An isoleucine ends the chain of this target, a MarR-type helix-turn-helix protein from the Sulfolobaceae. Together with the prolines before it, it forms a greasy tail beside a largely helical site, against which a nanobody was modelled. Structures and outcomes alike were computed, the effect of each replacement being inferred from a predicted interface rather than measured.

The target sequence was MDYTLSETAQKLLVALLKKDGVTIRELIDLAEVNNTPALRALEELQKYKLIREERETTFPRRRLIYLTDDGKYVATRIKEIMEVLVKNHPPI

The starting nanobody was QVQLQESGGGLVQPGGSLRLSCAASGSTIRNSNMGWYRQAPGKQREPVAISALFAVEVYAEPVKGRFTISRDNAQNKVYLQMNSLKPEDTAVYYCWLKKKGESEPSWGQGTQVTVSS

Computed backbone of the complex, before any changes:
Amino acid sequence: MDYTLSETAQKLLVALLKKDGVTIRELIDLAEVNNTPALRALEELQKYKLIREERETTFPRRRLIYLTDDGKYVATRIKEIMEVLVKNHPPI
Amino acid sequence: QVQLQESGGGLVQPGGSLRLSCAASGSTIRNSNMGWYRQAPGKQREPVAISALFAVEVYAEPVKGRFTISRDNAQNKVYLQMNSLKPEDTAVYYCWLKKKGESEPSWGQGTQVTVSS
């Protein structure tokens, strides 16, 4: 299958579902991922139009990441899958 | 070796709220599964809430909609906000942390929550 999302991309999507309108730095912290994989994952998400960026109009003009409607749909399905997996095989 | 310290327990009336805190030292909470268990007198420990990797949160059915787990990575703490408390929520609440690949979690010593008129 040629259509996949990396583990890091999935972590970013689920994190954005909890809180979007965040900077890339805030998103990396929220998703608890490493910087280099996160930057690649953002390119994946942009390619599939699952996120969009908006720049603030006032100083400091931060770049904020939001989910698109399709991004919300996909992130919700990923979150549901992970919740079932964690529920049926909890870490402890 | 991580050490966990719970706080915020106490006596509260039914319908009340409490916020439990779990402070971790000796290691960062980042990239760790964390959560809360509780144990009522004469019962086995039971899960309450999990903050798993992938920013995923899972709740036991009796507490869904009433309890919220959260993290503060900067302060190295995890929280359990408990709203609409019921007498059946009376228990000792334990914080736990388990890093990916570890076979056993680290446990705190517990904090007592008593919900009574």
């Amino acid at each position: 299958m040629d259509y996949t999302l990396s583990e890091t991309a999935q972590k970013l999507l689920v994190a954005l579902l909890k809180k979007d309108g965040v900077t890339i730095r805030e998103l990396i912290d929220l998703a608890e991922v490493n910087n280099t994989p996160a930057l690649r994952a953002l390119e994946e998400l942009q390619k599939y139009k699952l996120i969009r960026e908006e720049r603030e109009t006032t100083f400091p003009r931060r770049r904020l990441i939001y989910l698109t409607d399709d991004g919300k749909y996909v992130a919700t399905r990923i979150k549901e899958i992970m919740e079932v997996l964690v529920k049926n095989h909890p870490p402890i | 070796q991580v050490q966990l310290q719970e706080s915020g327990g106490g006596l509260v009336q039914p319908g009340g709220s409490l916020r439990l805190s779990c402070a971790a030292s000796g290691s960062t909470i980042r990239n760790s599964n964390m959560g809360w268990y509780r144990q009522a007198p004469g019962k086995q420990r039971e899960p309450v809430a999990i903050s798993a990797l992938f920013a995923v949160e899972v709740y036991a059915e009796p507490v869904k909609g009433r309890f919220t787990i959260s993290r503060d990575n900067a302060q190295n703490k995890v929280y359990l906000q408990m709203n609409s408390l019921k007498p059946e929520d009376t228990a000792v609440y334990y914080c736990w942390l388990k890093k990916k690949g570890e076979s056993e979690p680290s446990w705190g010593q517990g904090t007592q929550v008593t919900v009574s008129s």

Numbering is sequential along each chain, following no antibody scheme, and residues are the binder's unless assigned to the target. Each round modified the reference, the best design so far, and was compared with it.

The first round made I29->F/V58->I. I29 in CDR1 grazed target E32, while V58 in CDR2 lay against target E83 and V86. With these replacements, predicted affinity held, and the starting design stayed the reference. F29 remained peripheral and I58 only brushed its partners, so the added bulk apparently found nothing to fill.

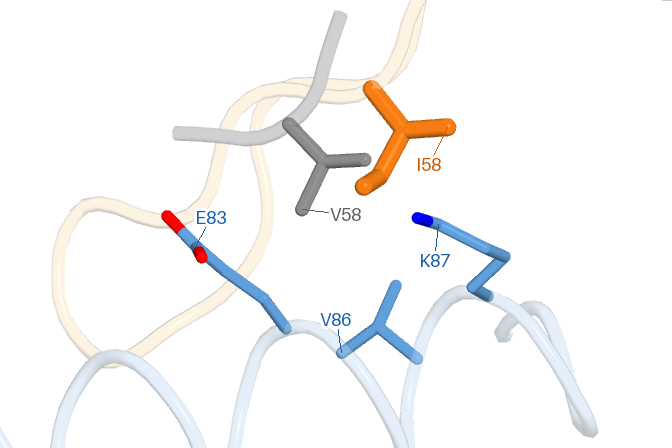
V58->I beside target E83, V86 and K87, with the old side chain gray, the new one orange and target residues blue. Only one of the repeated predictions is pictured each time, with dashes for its possible hydrogen bonds; the text follows the consensus of the predictions, so the two can differ.

Next came N31->G/L53->T. The backbone of N31 hydrogen-bonded to target E32, and L53 had no steady partner. Per the model, the pair probably boosted affinity, and it became the reference. G31 kept the bond, which needs no side chain, while R30 gained one to the backbone of target V33. Glycine may have let CDR1 settle, though its share could not be separated from that of T53.

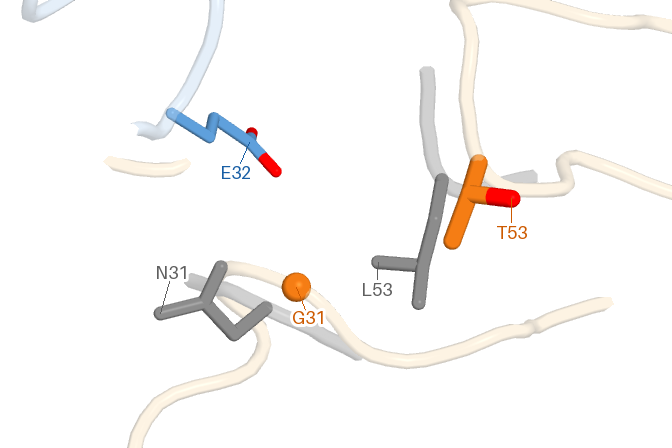
N31->G/L53->T with target E32.

R30->K/F54->L/W96->S altered all three CDRs. R30 held target E32 and V33, F54 nestled among target E7, Q10, K11, I78 and M82, and W96 covered target P91 and I92. The combination was predicted to weaken the interaction greatly. No reliable binding arrangement emerged, perhaps because so much packing surface vanished at once.

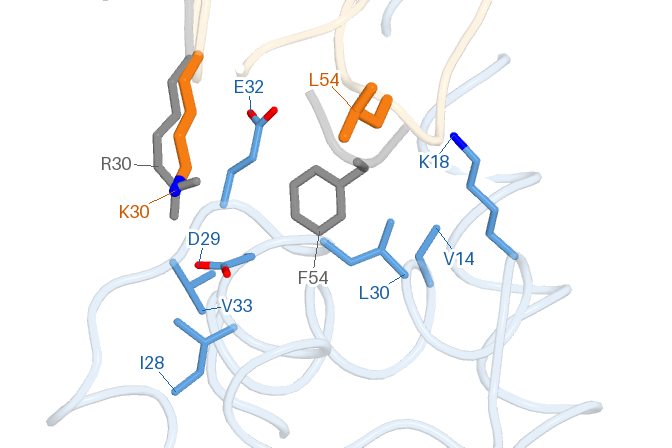
F54->L and R30->K, laid onto the earlier pose, near target V14, K18, D29, E32 and V33.

G31->N/P105->G changed a residue bonded to target E32 and a CDR3 proline resting on target I92. Once both were in, computed affinity fell. G105 scarcely reached the tail, and the backbone bonds that R30 and K98 had made to the target disappeared. Either replacement could have been responsible.

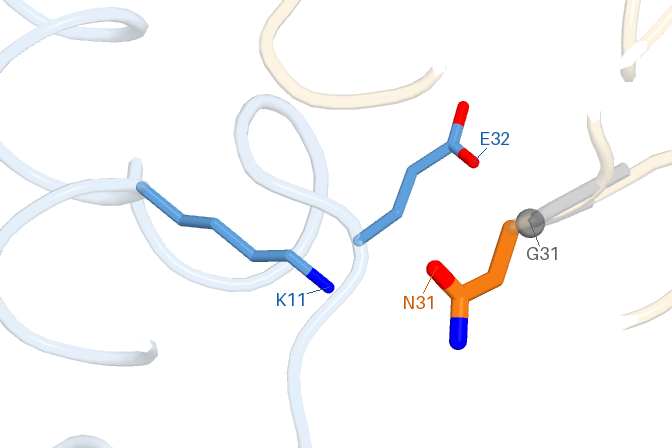
G31->N near target K11 and E32.

In V56->G/K98->R, the valine had packed against target M82, E83 and V86, and the lysine had lain along target P91 and I92, bonding to the proline's backbone. The model suggested a steep drop in affinity and could not place the binder with confidence. Removing a nonpolar side chain from the target helix was a plausible cause.

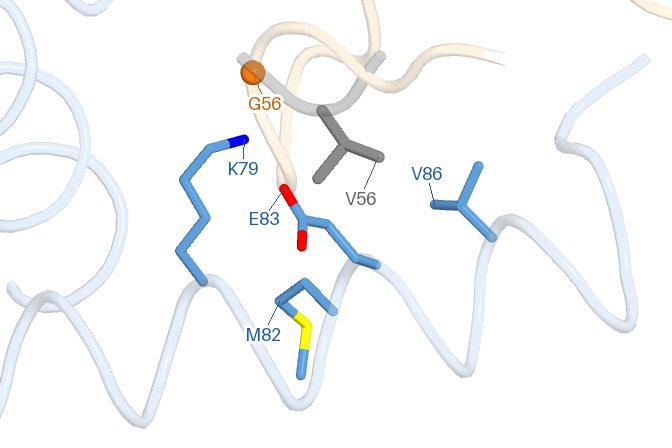
V56->G beside target K79, M82, E83 and V86.

R30->P/A52->F replaced the arginine bonded to target V33 and an alanine touching target V86. The predicted interaction was much weaker, with no dependable pose. Proline cannot donate a hydrogen bond, and phenylalanine may have overfilled the alanine's space.

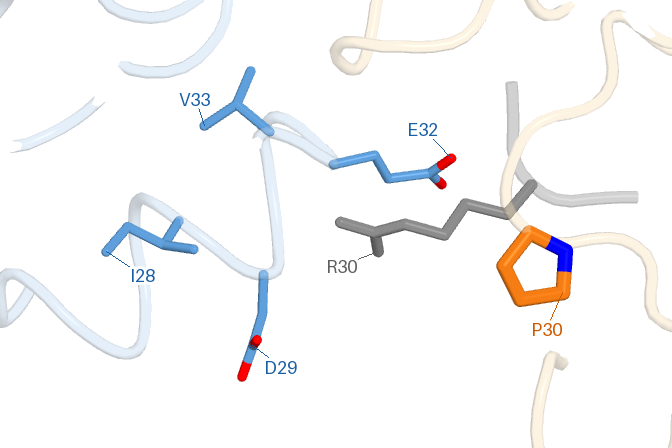
R30->P near target I28, D29, E32 and V33.

K100->R/P105->G combined a CDR3 lysine lacking steady contacts with the proline on target I92. With this pair, modelled affinity declined. R100 formed a salt bridge with target E7 but approached the like charge of target K11, and G105 made a backbone hydrogen bond with target I92. Lost packing at N33, A52 and F54 may have outweighed the new bonds.

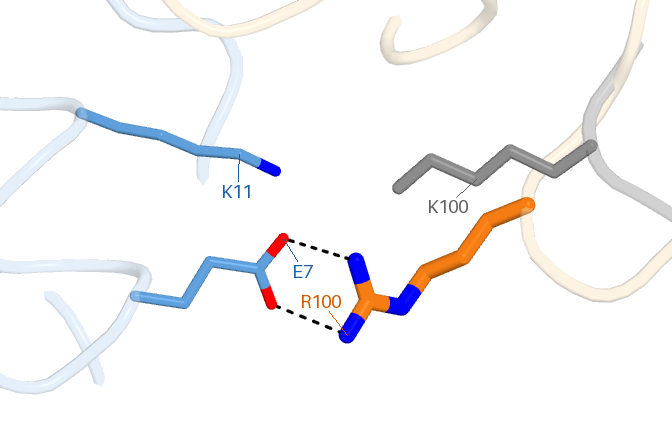
K100->R with target E7 and K11.

T53->S/K98->R involved a threonine with no regular partner and the lysine along the target's tail. According to the model, it probably lowered affinity. S53 skimmed target A31 and E32, while R98 kept the bond to target P91 but gave up the lysine's packing, possibly a poor trade in this pose.

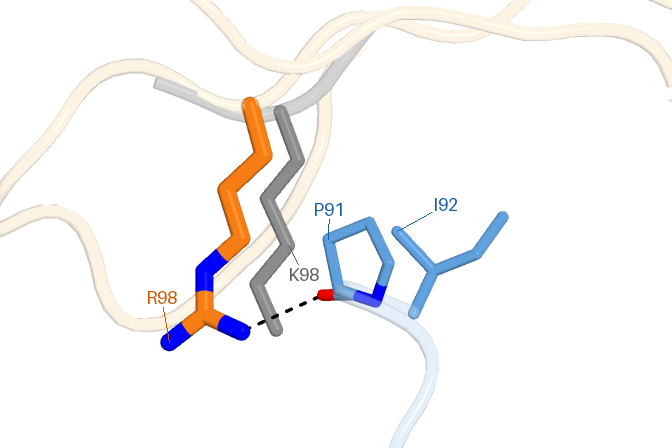
K98->R with target P91 and I92.

R30->K/N33->T/P105->Y followed, at positions touching target E32 and V33, P91, and I92, respectively. This set was expected to weaken the interaction severely. Y105 engaged the tail, but K30 lost the bond to target V33, T33 lost contact, and F54 left target Q10, I78 and M82. The scattered losses suggested a shifted fit.

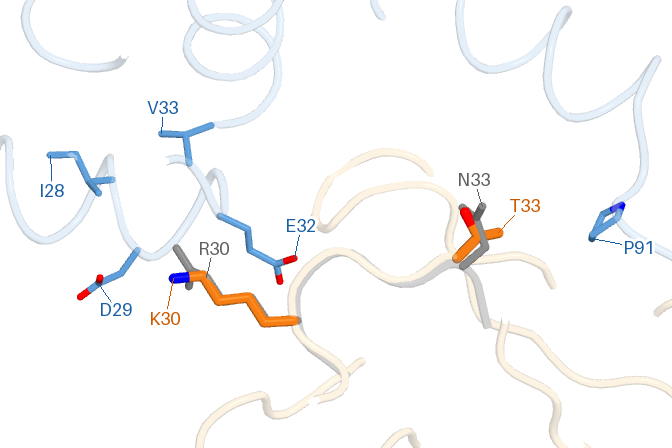
R30->K and N33->T with target D29, E32, V33 and P91.

I50->T/W96->F shrank two nonpolar residues, the first on target V86 and P91, the second on target P91 and I92. When they went in, predicted affinity dropped. Both retained their partners, although V56 and K98 lost some packing. A polar threonine may have suited this greasy patch less well.

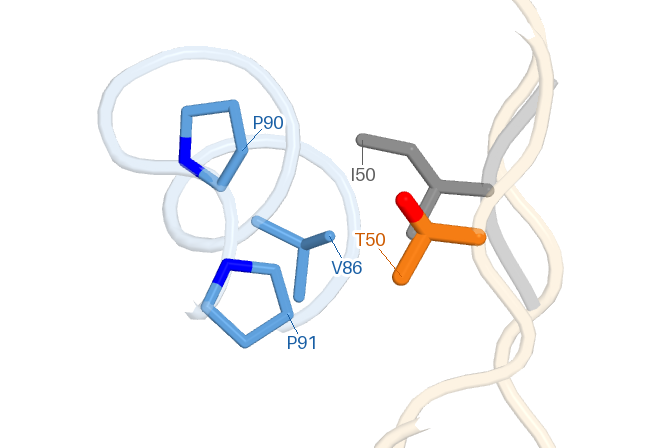
I50->T beside target V86, P90 and P91.

F54->P/K98->R/E104->I replaced the ring lodged near target K11 and M82, the lysine on the tail, and a CDR3 glutamate without steady contacts. By the model's estimate, affinity rose, and this became the reference. P54 lay against target E32 and its backbone bonded to target K18, while A55 settled on target V14 and K18. With R98 hardly touching and I104 making no steady contact, the repositioned CDR2 was the likeliest explanation, though it was not isolated.

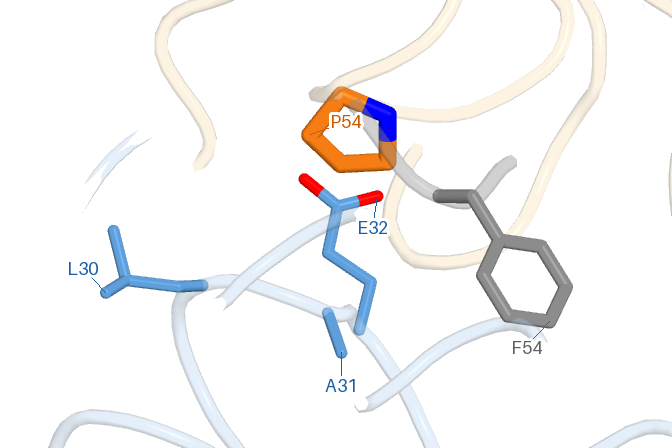
F54->P, with the old binder laid onto the new pose, near target L30, A31 and E32.

V56->Y/V58->W put aromatic rings where valines had met target V14 and M82, and target E83 and V86. The predicted effect was a far weaker interaction, without a credible pose. There was probably too little room against the target's helices.

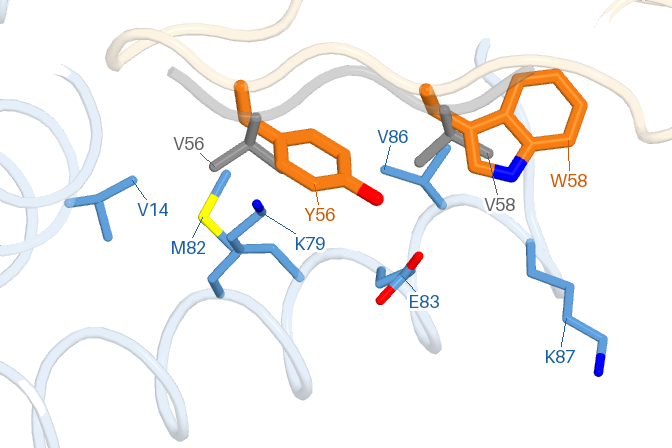
V56->Y/V58->W near target V14, M82, E83, V86 and K87.

S32->T/T53->I enlarged residues that lightly touched target E32 and V14, respectively. With both installed, computed affinity fell sharply. I53 took over the packing on target E32, and P54 moved toward target K11, losing its bond to target K18. The larger isoleucine may have displaced the loop.

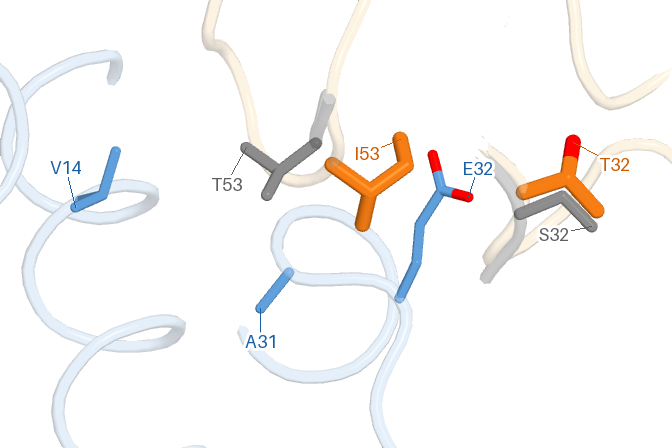
S32->T/T53->I near target V14, A31 and E32.

In R30->Y/P105->G, the arginine now bonded to the backbones of target I28 and V33 and paired with target D29, while the proline sat on target I92. Per the model, affinity probably improved, and both replacements were carried forward. Y30 kept the backbone bonds without the salt bridge, and G105 bonded to the backbone of target I92. Since G105 had also appeared in two poorer designs, any benefit from it seemed to depend on context.

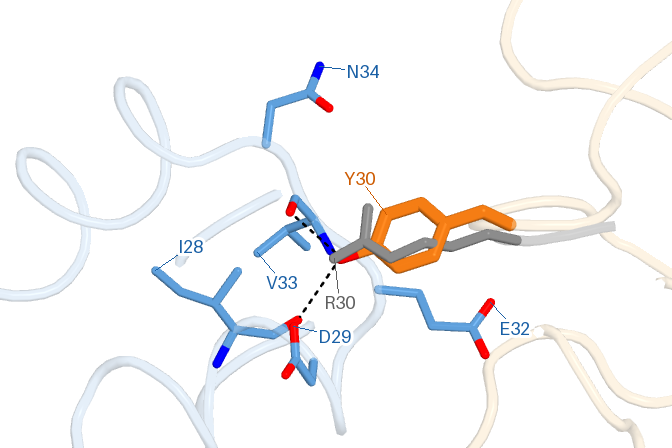
R30->Y beside target I28, D29, E32, V33 and N34.

P54->F/K100->R altered the proline engaging target K18, A31 and E32 and a lysine close to target K11. The pair was predicted to weaken the interaction markedly. F54 lay on target K18 and L30 without the backbone bond, and R100 still faced a like charge. The rearranged CDR2 apparently no longer favored its original ring.

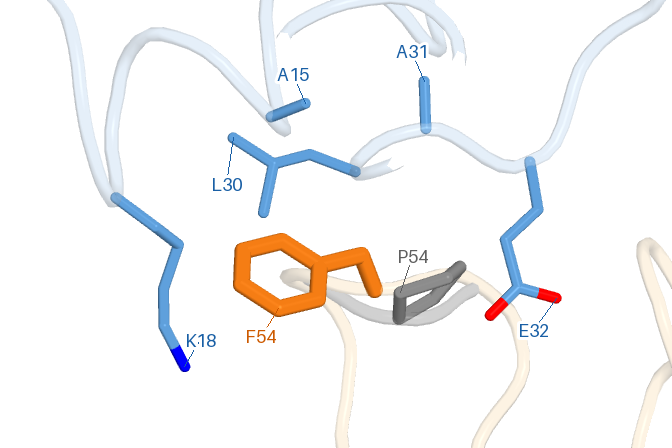
P54->F near target A15, K18, L30, A31 and E32.

Y30->R/I104->P exchanged the tyrosine bonded to target I28 and V33 and an isoleucine grazing target I92. With these in place, modelled affinity was about level, and the reference stood. R30 made the same contacts, suggesting that either residue could serve, although G105 lost its backbone bond.

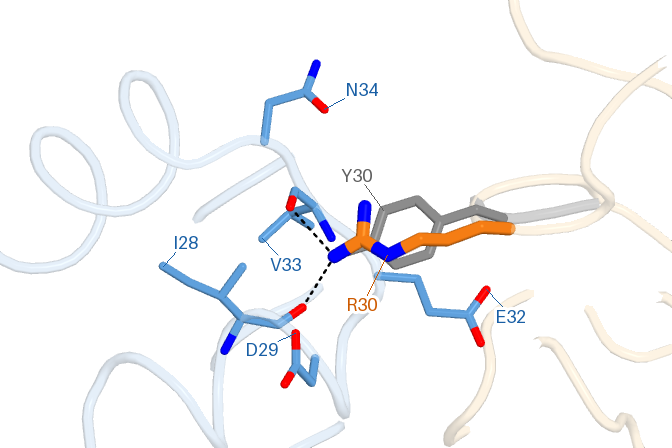
Y30->R beside target I28, D29, E32 and V33.

P54->Y/I104->F again replaced the proline at target K18, A31 and E32, along with the isoleucine near target I92. The model indicated much lower affinity. F104 packed against the tail, but Y54 occupied the old site by target Q10, K11, I78 and M82. The accompanying loss of A55's packing on target V14 and K18 may have been costly.

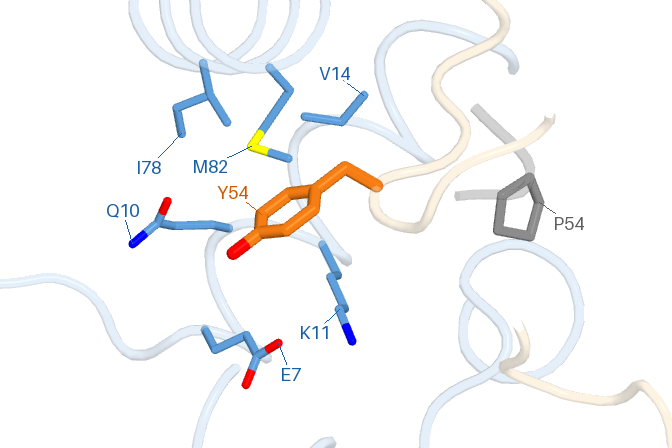
P54->Y, with the old binder laid onto the new pose, among target Q10, K11, V14, I78 and M82.

V58->T/R98->E/G105->A changed the valine on target E83 and V86, an arginine brushing the tail, and the glycine bonded to target I92. The expected interaction was far weaker. T58 kept its partners, but E98 and A105 had none, and I50 and W96 lost packing on the tail. A loosened hold there seemed the likely reason.

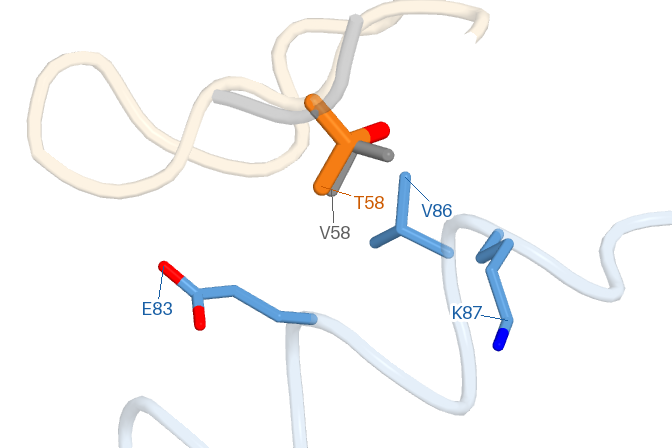
V58->T with target E83, V86 and K87.

S32->N/W96->L replaced a serine just touching target E32 and the tryptophan that covered target P91 and I92 and bonded to the latter's backbone. When both were introduced, predicted affinity rose, giving a new reference. N32 had no steady contact, L96 kept the packing, and N33 and R98 closed onto target P91. Leucine's flexible shape may have fitted the tail better than a flat ring, though it was not tested alone.

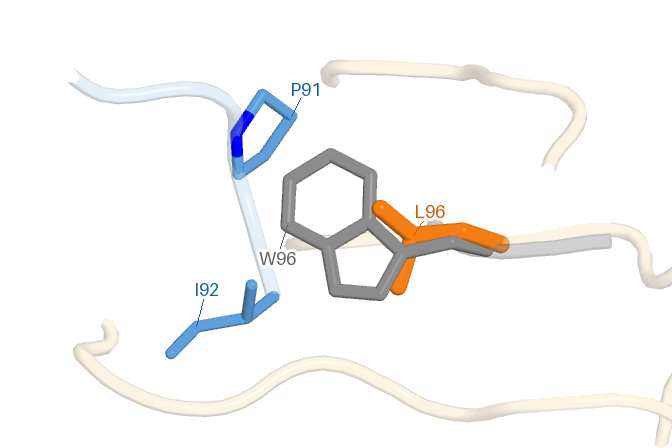
W96->L with target P91 and I92.

That design was the best overall, with a confidently modelled interface and a predicted affinity far above that of the start. It carried R30->Y/N31->G/S32->N/L53->T/F54->P/W96->L/K98->R/E104->I/P105->G.

Its sequence was QVQLQESGGGLVQPGGSLRLSCAASGSTIYGNNMGWYRQAPGKQREPVAISATPAVEVYAEPVKGRFTISRDNAQNKVYLQMNSLKPEDTAVYYCLLRKKGESIGSWGQGTQVTVSS

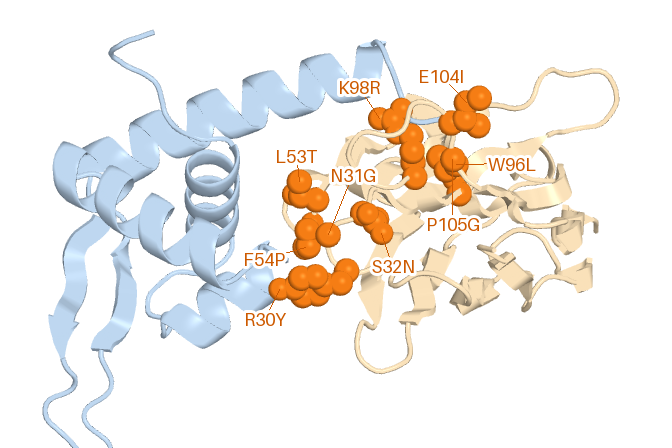
The final complex, with the target pale blue, the binder pale orange and side chains that differ from the start as orange spheres.

The predictions favored a binder that held three regions together. At the target's P90–I92 tail, they favored nonpolar packing from I50, L96 and framework P47 and W107, with hydrogen bonds to the target backbone from Y37 and G105. At the target loop around E32, they favored tyrosine or arginine at binder position 30, bonding to the backbones of target I28 and V33, while G31, R71 and N73 gave target E32 its polar partners. Across the target's V14, K18 and M82–K87, they favored a compact CDR2, with proline at 54, alanine at 55 and valines at 56 and 58.

Designs fared poorly in the predictions when they carried aromatic rings at binder positions 52, 56 or 58, or at 54 once the loop had shifted. The same held for lysine or proline at 30, isoleucine at 53, glycine at 56, serine at 96 and glutamate at 98. Because these replacements always came in combinations, each remained a suspect rather than a proven cause.